The starting design is a helical minibinder of 69 residues, set against molybdenum cofactor biosynthesis protein B from Pseudomonadota. Every structure and binding effect described here is predicted by computation rather than measured.

Target sequence: MSKIDTNLPFLPVRIAVLTVSDSRTLETDTSGAALVARLEGAGHVLADRSIISDDADKIAAQLRKWIADPQVDVVITNGGTGVTGRDVTPEAFESVLEKRIEGFGELFRMLSYRKIGTSTIQSRALAGVAGGTYLFALPGSTGAVKDGWDDILVFQLDSRHRPCNFVELMPRLREGLKGNGHHD

Starting binder sequence: SSAEIFSALIKQYAEAFEKGDEEGMKKALDAFKEEAKKNGMSAAKIDALESYAERGDFDLLELTMKNYQ

Co-folded model of the target and the binder:
């Protein structure tokens, strides 16, 4: 029973957007622009926006910068998730993530399958958590970016979405796991 | 006001959508996009609103439009 409960307060989150591309500029980055328009349309705040080449070390360095930044709650990247030799975004993510959100990539491909069939198998979309920050990697096409936001993230990044959403969990992302099981 | 014009156009589109009235949907959507451009809305924002209209996500469409204003 997925729905928005309008009796709950909307809690904006601060989102950094990264486009992974060897060739795009702010003027040509329609996928990044689509993400920015969507996150602002939902009532969130653009915390930062960058375009970085398909270089795993550069991508990872930018991710670490935002993970350490207390003004960034969420990172969304687009591009570099295919299977070619230039596609290195998943590897950059794996180098910084503390926990994987395995269900994100699974759900993205399941919903994308309805639209593009077996082509979705080539998309290495993924998500995870590092520190108190959520990170999501989307494919680079504008259609894939729209799918990731419109089908999934618009709801999961909405504090009013029932039965659950990622925003309500944010205060608990940094809580430690204790071996004794007596913590709240 | 612009908010009243947009609200009316969204209602017009939603009614056409429920009837399967493709011509009515196109007319309402074209008028909506023209009004949005007239109010200085970026192409990316207009695309987001168009996407939600085409999906029939009218609650999301209304919310998104409100936040853009």
């Amino acid at each position: 029973m997925s729905k928005i409960d309008t009796n709950l307060p909307f809690l904006p989150v601060r989102i950094a957007v990264l486009t992974v591309s060897d060739s795009r500029t702010l003027e040509t980055d329609t996928s990044g622009a689509a993400l920015v328009a969507r996150l602002e349309g939902a009532g969130h705040v653009l915390a930062d926006r960058s375009i970085i080449s398909d270089d795993a070390d550069k991508i990872a360095a930018q991710l670490r910068k935002w993970i350490a930044d207390p003004q960034v709650d969420v990172v969304i990247t687009n591009g570099g998730t295919g299977v070619t030799g230039r596609d290195v975004t998943p590897e950059a993510f794996e180098s910084v993530l503390e926990k994987r959100i395995e269900g994100f990539g699974e759900l993205f491909r399941m919903l994308s399958y309805r639209k593009i069939g077996t082509s979705t198998i080539q998309s290495r979309a993924l998500a995870g958590v590092a520190g108190g920050t959520y990170l999501f990697a989307l494919p680079g096409s504008t259609g894939a970016v729209k799918d990731g936001w419109d089908d999934i993230l618009v709801f999961q990044l909405d504090s009013r979405h029932r039965p659950c959403n990622f925003v309500e969990l944010m205060p608990r992302l940094r809580e430690g796991l204790k071996g004794n099981g007596h913590h709240d | 006001s612009s908010a009243e014009i947009f609200s009316a156009l969204i209602k017009q589109y939603a009614e056409a959508f429920e009837k399967g009235d493709e011509e009515g949907m196109k007319k309402a959507l074209d008028a909506f996009k023209e009004e949005a451009k007239k109010n200085g809305m970026s192409a990316a924002k207009i695309d987001a609103l168009e996407s939600y209209a085409e999906r029939g996500d009218f609650d999301l469409l209304e919310l998104t439009m409100k936040n853009y204003q």

The binder engages the target through its third and fourth helices. The third carries the charged contacts, with D47 pairing with target R38 and K146, and R55 with target D151. The fourth rests against target A37, G41 and V154. Each variant is built on the current lead, the best design so far, and all mutations are in the binder.

## Variant 1: A48I/T64S/Y68F

A48 packs against target R38 and T64 against target G41. Y68 lies over target A37 and G41, hydrogen-bonding to the A37 backbone. Is A48I/T64S/Y68F predicted to make this a weaker binder?

Result: Yes, much weaker, and no reliable pose emerges. Added bulk at position 48 is one possible cause, but the three mutations cannot be judged separately.

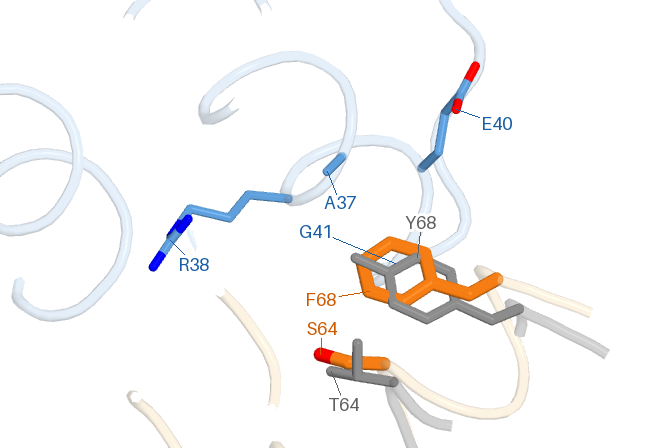
Y68F and T64S overlaid on the lead's pose near target A37, R38, E40 and G41, with old side chains gray, new ones orange and target residues blue. Dashes in these pictures mark polar contacts in a single prediction; only those that persist from model to model count as bonds in the text.

## Variant 2: K45L/L63K/Y68W

K45 only grazes target A37 and E40, as L63 does target G41 and R160. Y68 bonds to the target's A37 backbone. Between K45L/L63K/Y68W and the current lead, which is predicted to bind more tightly?

Result: Neither; they look about equivalent, and the lead stays. K63 forms a salt bridge with target D158, packs on F10 and bonds to the A42 backbone, though it sits near the like-charged R160. L45 hardly reaches the target, W68 makes no lasting contact, and binder Y52 loses its hydrogen bond to target D150. Gains and losses may cancel.

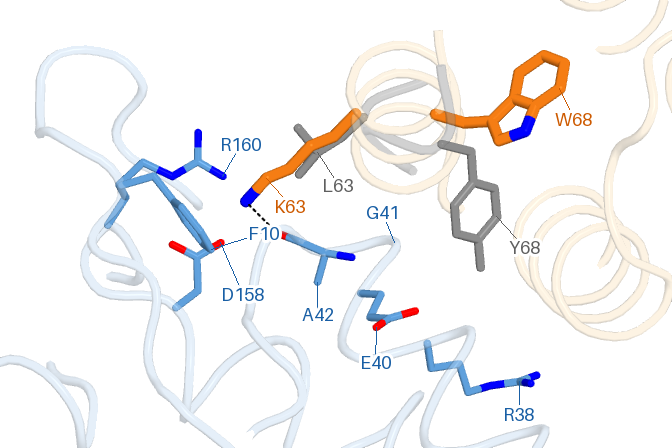
L63K and Y68W with target F10, G41, A42, D158 and R160.

## Variant 3: R55K

R55 pairs with target D151, packs on target D150 and bonds to its backbone. Would R55K be expected to raise or lower binding?

Result: Lower it sharply, leaving no dependable pose. Lysine keeps the charge, so arginine's longer reach and broad, hydrogen-bonding guanidinium group probably matter at this acidic patch.

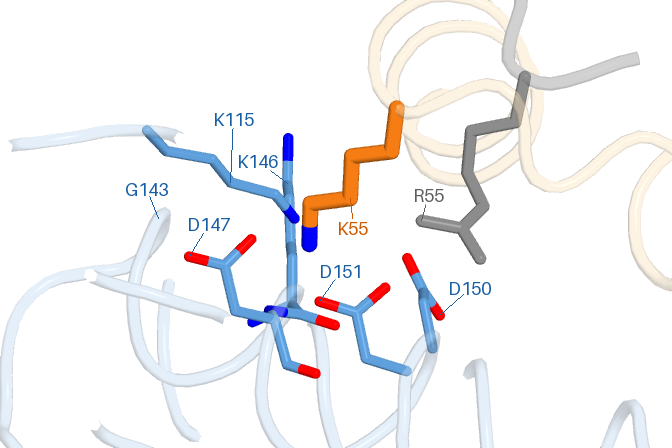
R55K overlaid on the lead's pose near target D147, D150 and D151.

## Variant 4: T64V

T64 rests on target G41. Does predicted binding survive T64V intact?

Result: No, it weakens greatly, and the binder cannot be placed with confidence. Valine swaps a hydroxyl for a methyl, yet that hydroxyl had no hydrogen bond to the target. The contacts do not explain the loss.

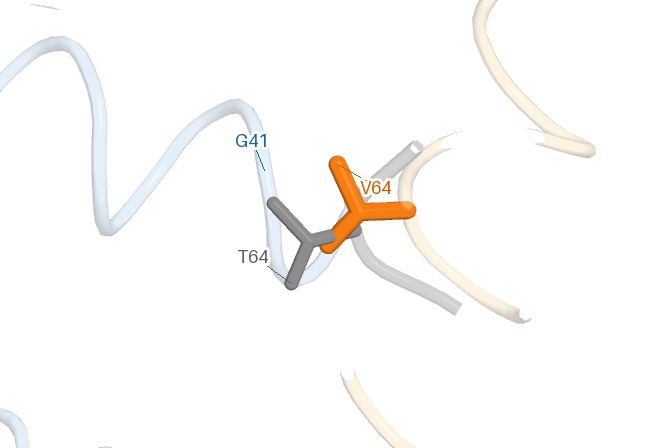
T64V overlaid on the lead's pose beside target G41.

## Variant 5: M41A

Binder M41 sits in a loop and has no persistent contact with the target. Is M41A likely to harm predicted binding?

Result: Yes, severely, and the pose becomes uncertain. The interface offers no explanation, though methionine may support the binder's own fold.

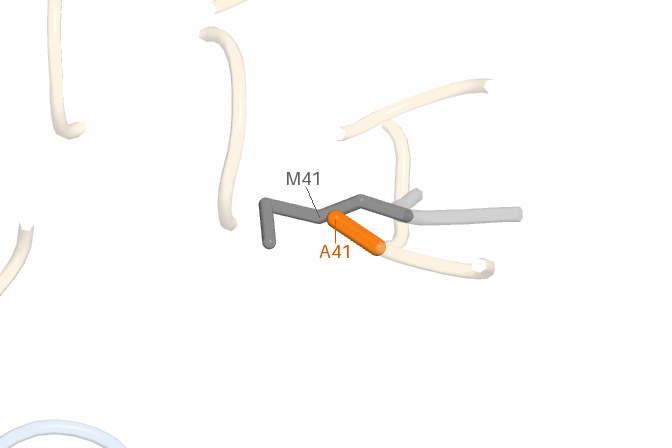
M41A overlaid on the lead's pose, with no target residue close enough to draw.

## Variant 6: A48F

A48, in the third helix, packs against target R38. Is A48F predicted to weaken the binder?

Result: Yes, by a wide margin, with no convincing pose. Alanine lets helices approach closely, and a phenyl ring probably cannot fit here. Crowding would also account for variant 1.

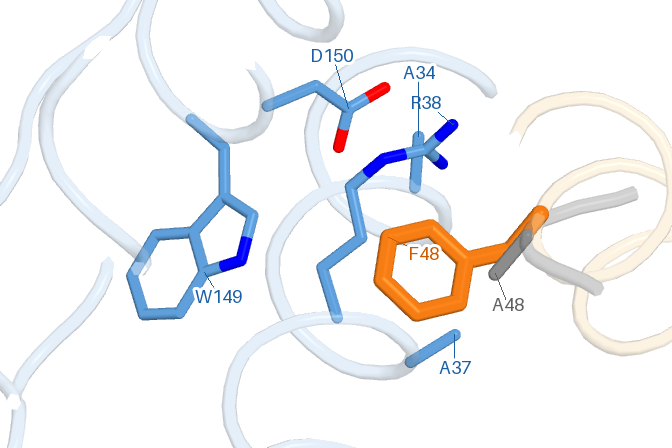
A48F overlaid on the lead's pose near target A37, R38, W149 and D150.

## Variant 7: N67H

N67 packs on target G41 and hydrogen-bonds to its backbone. Which should bind more tightly in the model, N67H or the current lead?

Result: The lead does, by far, and the variant finds no settled position. Histidine's rigid ring may be unable to aim a hydrogen bond at that backbone.

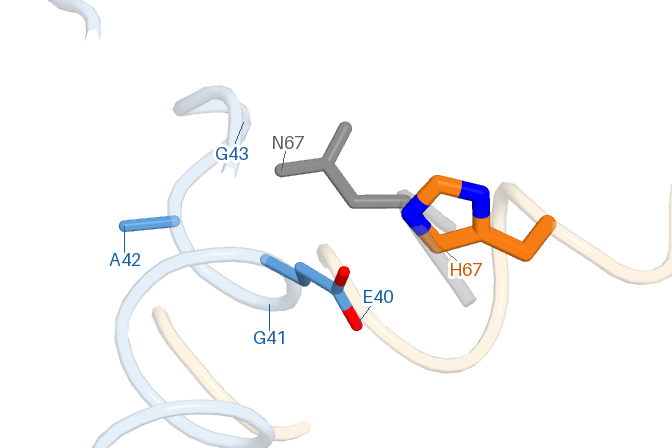
N67H overlaid on the lead's pose near target E40, G41, A42 and G43.

## Variant 8: A44F/A48R/N67E

A44 touches target A33, A48 touches target R38, and N67 bonds to the target's G41 backbone. Should A44F/A48R/N67E raise or lower predicted binding?

Result: Lower it steeply, with no trustworthy pose. R48 would bring bulk and like charge to target R38, and glutamate cannot donate a side-chain hydrogen bond. Any of the three mutations could contribute.

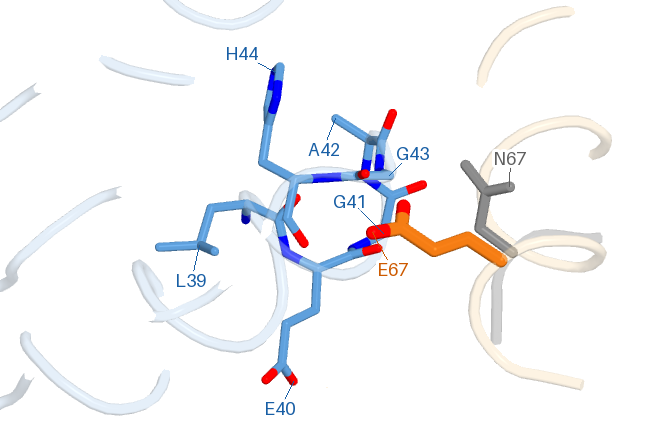
N67E overlaid on the lead's pose near target E40, G41, A42 and G43.

## Variant 9: A44N

A44 packs against A33 on a target helix. Is binding predicted to survive A44N intact?

Result: Yes, and it improves, so A44N becomes the current lead. N44 still packs on target A33. Binder S51 shifts its hydrogen bond from target R38 to D150, and binder L60 gains contact with target F155. The benefit may come from a small reseating of the binder.

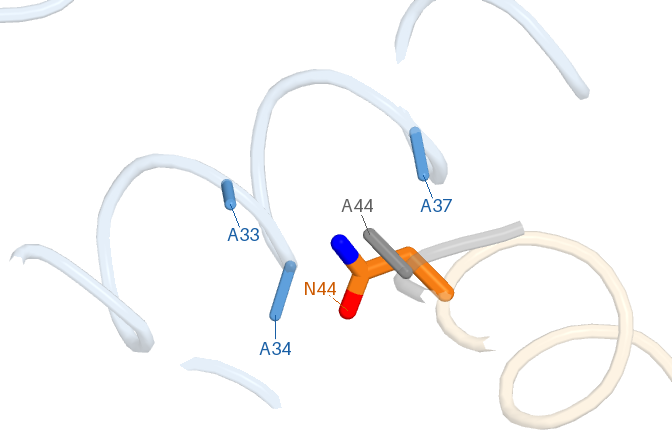
A44N with target A33, A34 and A37.

## Variant 10: L60G/L63E/Y68F

L60 packs on target V154 and F155, L63 skims target I4, G41 and R160, and Y68 bonds to the target's A37 backbone. Is L60G/L63E/Y68F expected to harm binding?

Result: Yes, badly, and no clear pose remains. Glycine removes a hydrophobic side chain and tends to loosen helices, making L60G a plausible but unproven cause.

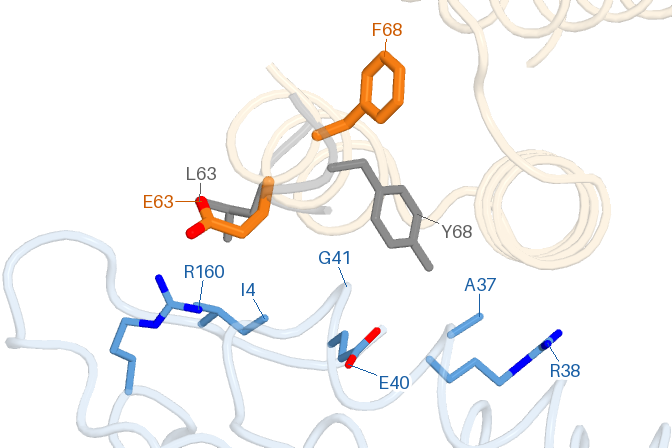
Y68F and L63E overlaid on the lead's pose near target I4, A37, G41 and R160.

## Variant 11: N44R/D47N/A48V

N44 touches target A33, D47 forms salt bridges with target R38 and K146, and A48 packs on that same R38. Does N44R/D47N/A48V give a weaker binder in the prediction?

Result: Yes, far weaker, without a credible pose. Neutralizing D47 and enlarging A48 could both hurt, though no mutation is isolated here.

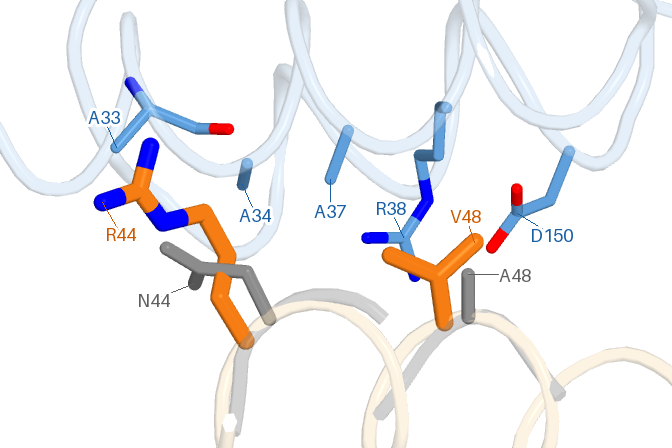
N44R and A48V overlaid on the lead's pose near target A33, A37 and R38.

## Variant 12: N44D/D47S/D57I

N44 rests on target A33, D47 pairs with target R38 and K146, and the loop residue D57 brushes target M1 and F155. Which is predicted to bind more tightly, N44D/D47S/D57I or the current lead?

Result: The lead, by a long way; the variant's placement is unresolved. As in variant 11, position 47 loses its charge, which suggests without proving that its salt bridges matter.

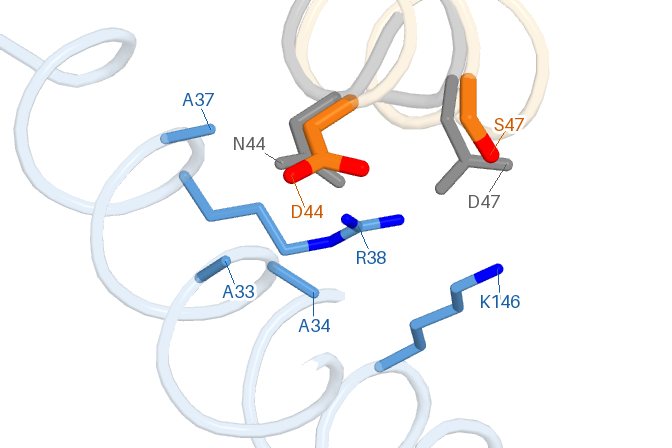
N44D and D47S overlaid on the lead's pose near target A33, R38 and K146.

## Variant 13: D57Y/T64V/N67R

D57 has only glancing contact with target M1 and F155. T64 and N67 pack on target G41, and N67 bonds to the target backbone at G41 and A42. Would D57Y/T64V/N67R be expected to raise or lower binding?

Result: Raise it, most likely, and all three mutations join the current lead. Y57 packs on target F155 and bonds to the D150 backbone. R67 keeps the bond to target G41 and extends over A42 and G43, while V64 still rests on G41. Binder R55 gains a salt bridge with target D150, though N44 eases off target A33.

The aromatic packing and longer hydrogen-bond donor plausibly help, but neither is tested alone. Since T64V by itself was predicted to be very harmful, its effect appears to depend on the surrounding sequence.

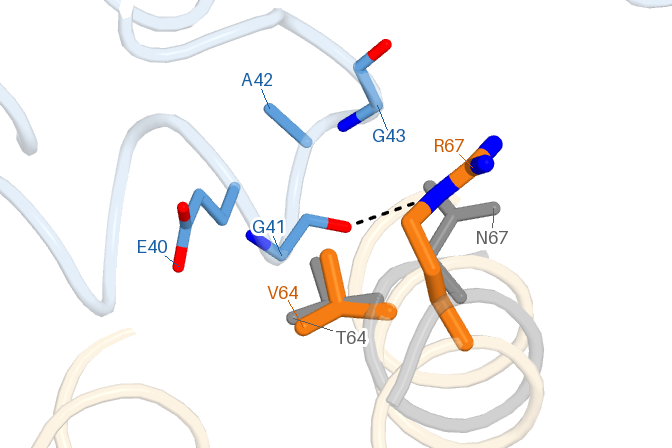
N67R and T64V with target E40, G41, A42 and G43.

## Variant 14: N44Y/R55K/R67M

N44 now just skirts target A33, A34, A37 and R38. R55 pairs with target D147, D150 and D151, and R67 bonds to the target's G41 backbone. Does modelled binding come through N44Y/R55K/R67M intact?

Result: No, it drops heavily, and the pose is no longer well defined. R55K was damaging alone and may be enough here, though methionine also forfeits the hydrogen bond at position 67.

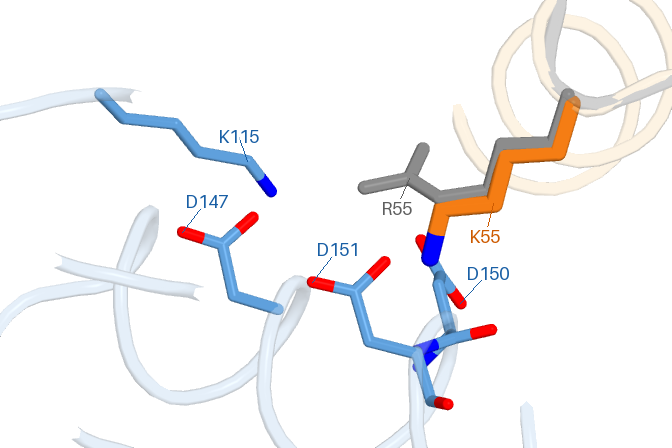
R55K overlaid on the lead's pose near target K115, D147, D150 and D151.

## Variant 15: N44L/L60F/V64L

N44 lightly touches the target around A33 and A37, L60 packs on target I4 and V154, and V64 on target G41. Is N44L/L60F/V64L likely to harm predicted binding?

Result: No, it is likely beneficial, and this variant takes the lead. L44 packs on target A33 and A37, and F60 on V154 and F155, while L64 makes only faint contact. Binder Y52 gains packing on target W149 and binder L63 on target T6, although Y68 loses its bond to target A37. Better coverage of nonpolar surface probably explains the gain, which cannot be assigned to one mutation.

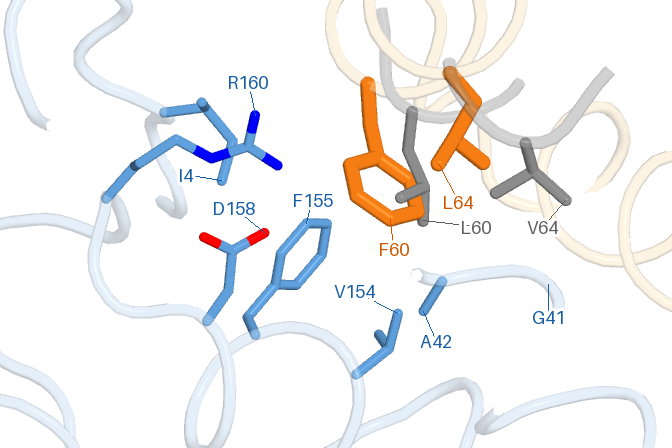
L60F and V64L with target I4, G41, A42, V154 and F155.

## The final design

Variant 15 is the best overall, with a confidently modelled interface and far better predicted binding than the start. It differs from the starting design by A44L/D57Y/L60F/T64L/N67R.

Final binder sequence: SSAEIFSALIKQYAEAFEKGDEEGMKKALDAFKEEAKKNGMSALKIDALESYAERGYFDFLELLMKRYQ

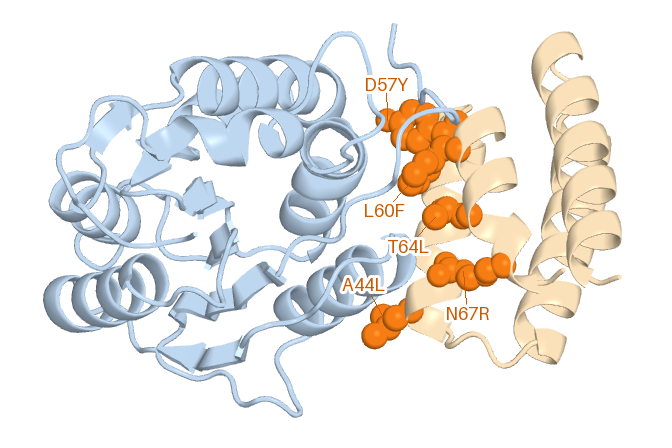
The final complex, with the target pale blue, the binder pale orange and side chains that differ from the start as orange spheres.

## What this target wants

The predictions favor complementary charges on the binder's third helix: arginine at 55 for target D147, D150 and D151, and aspartate at 47 for target R38 and K146. Between them, a small alanine at 48 fits against target R38, and S51 hydrogen-bonds to target D150.

They also favor covering the target's nonpolar surface, with aromatic binder residues at 52, 57 and 60 over W149, V154 and F155, and leucine at 44 over A33 and A37. At binder position 67, a flexible donor such as arginine or asparagine suits the backbone of target G41. The support for Y57, F60, L44 and R67 comes only from combined mutations.

The predictions argue against lysine at 55, bulk at 48, histidine at 67 and trimming binder M41 to alanine, and less directly against removing the charge at 47 or the side chain at 60. Position 64 depends on context, so a substitution there is best judged together with its neighbours.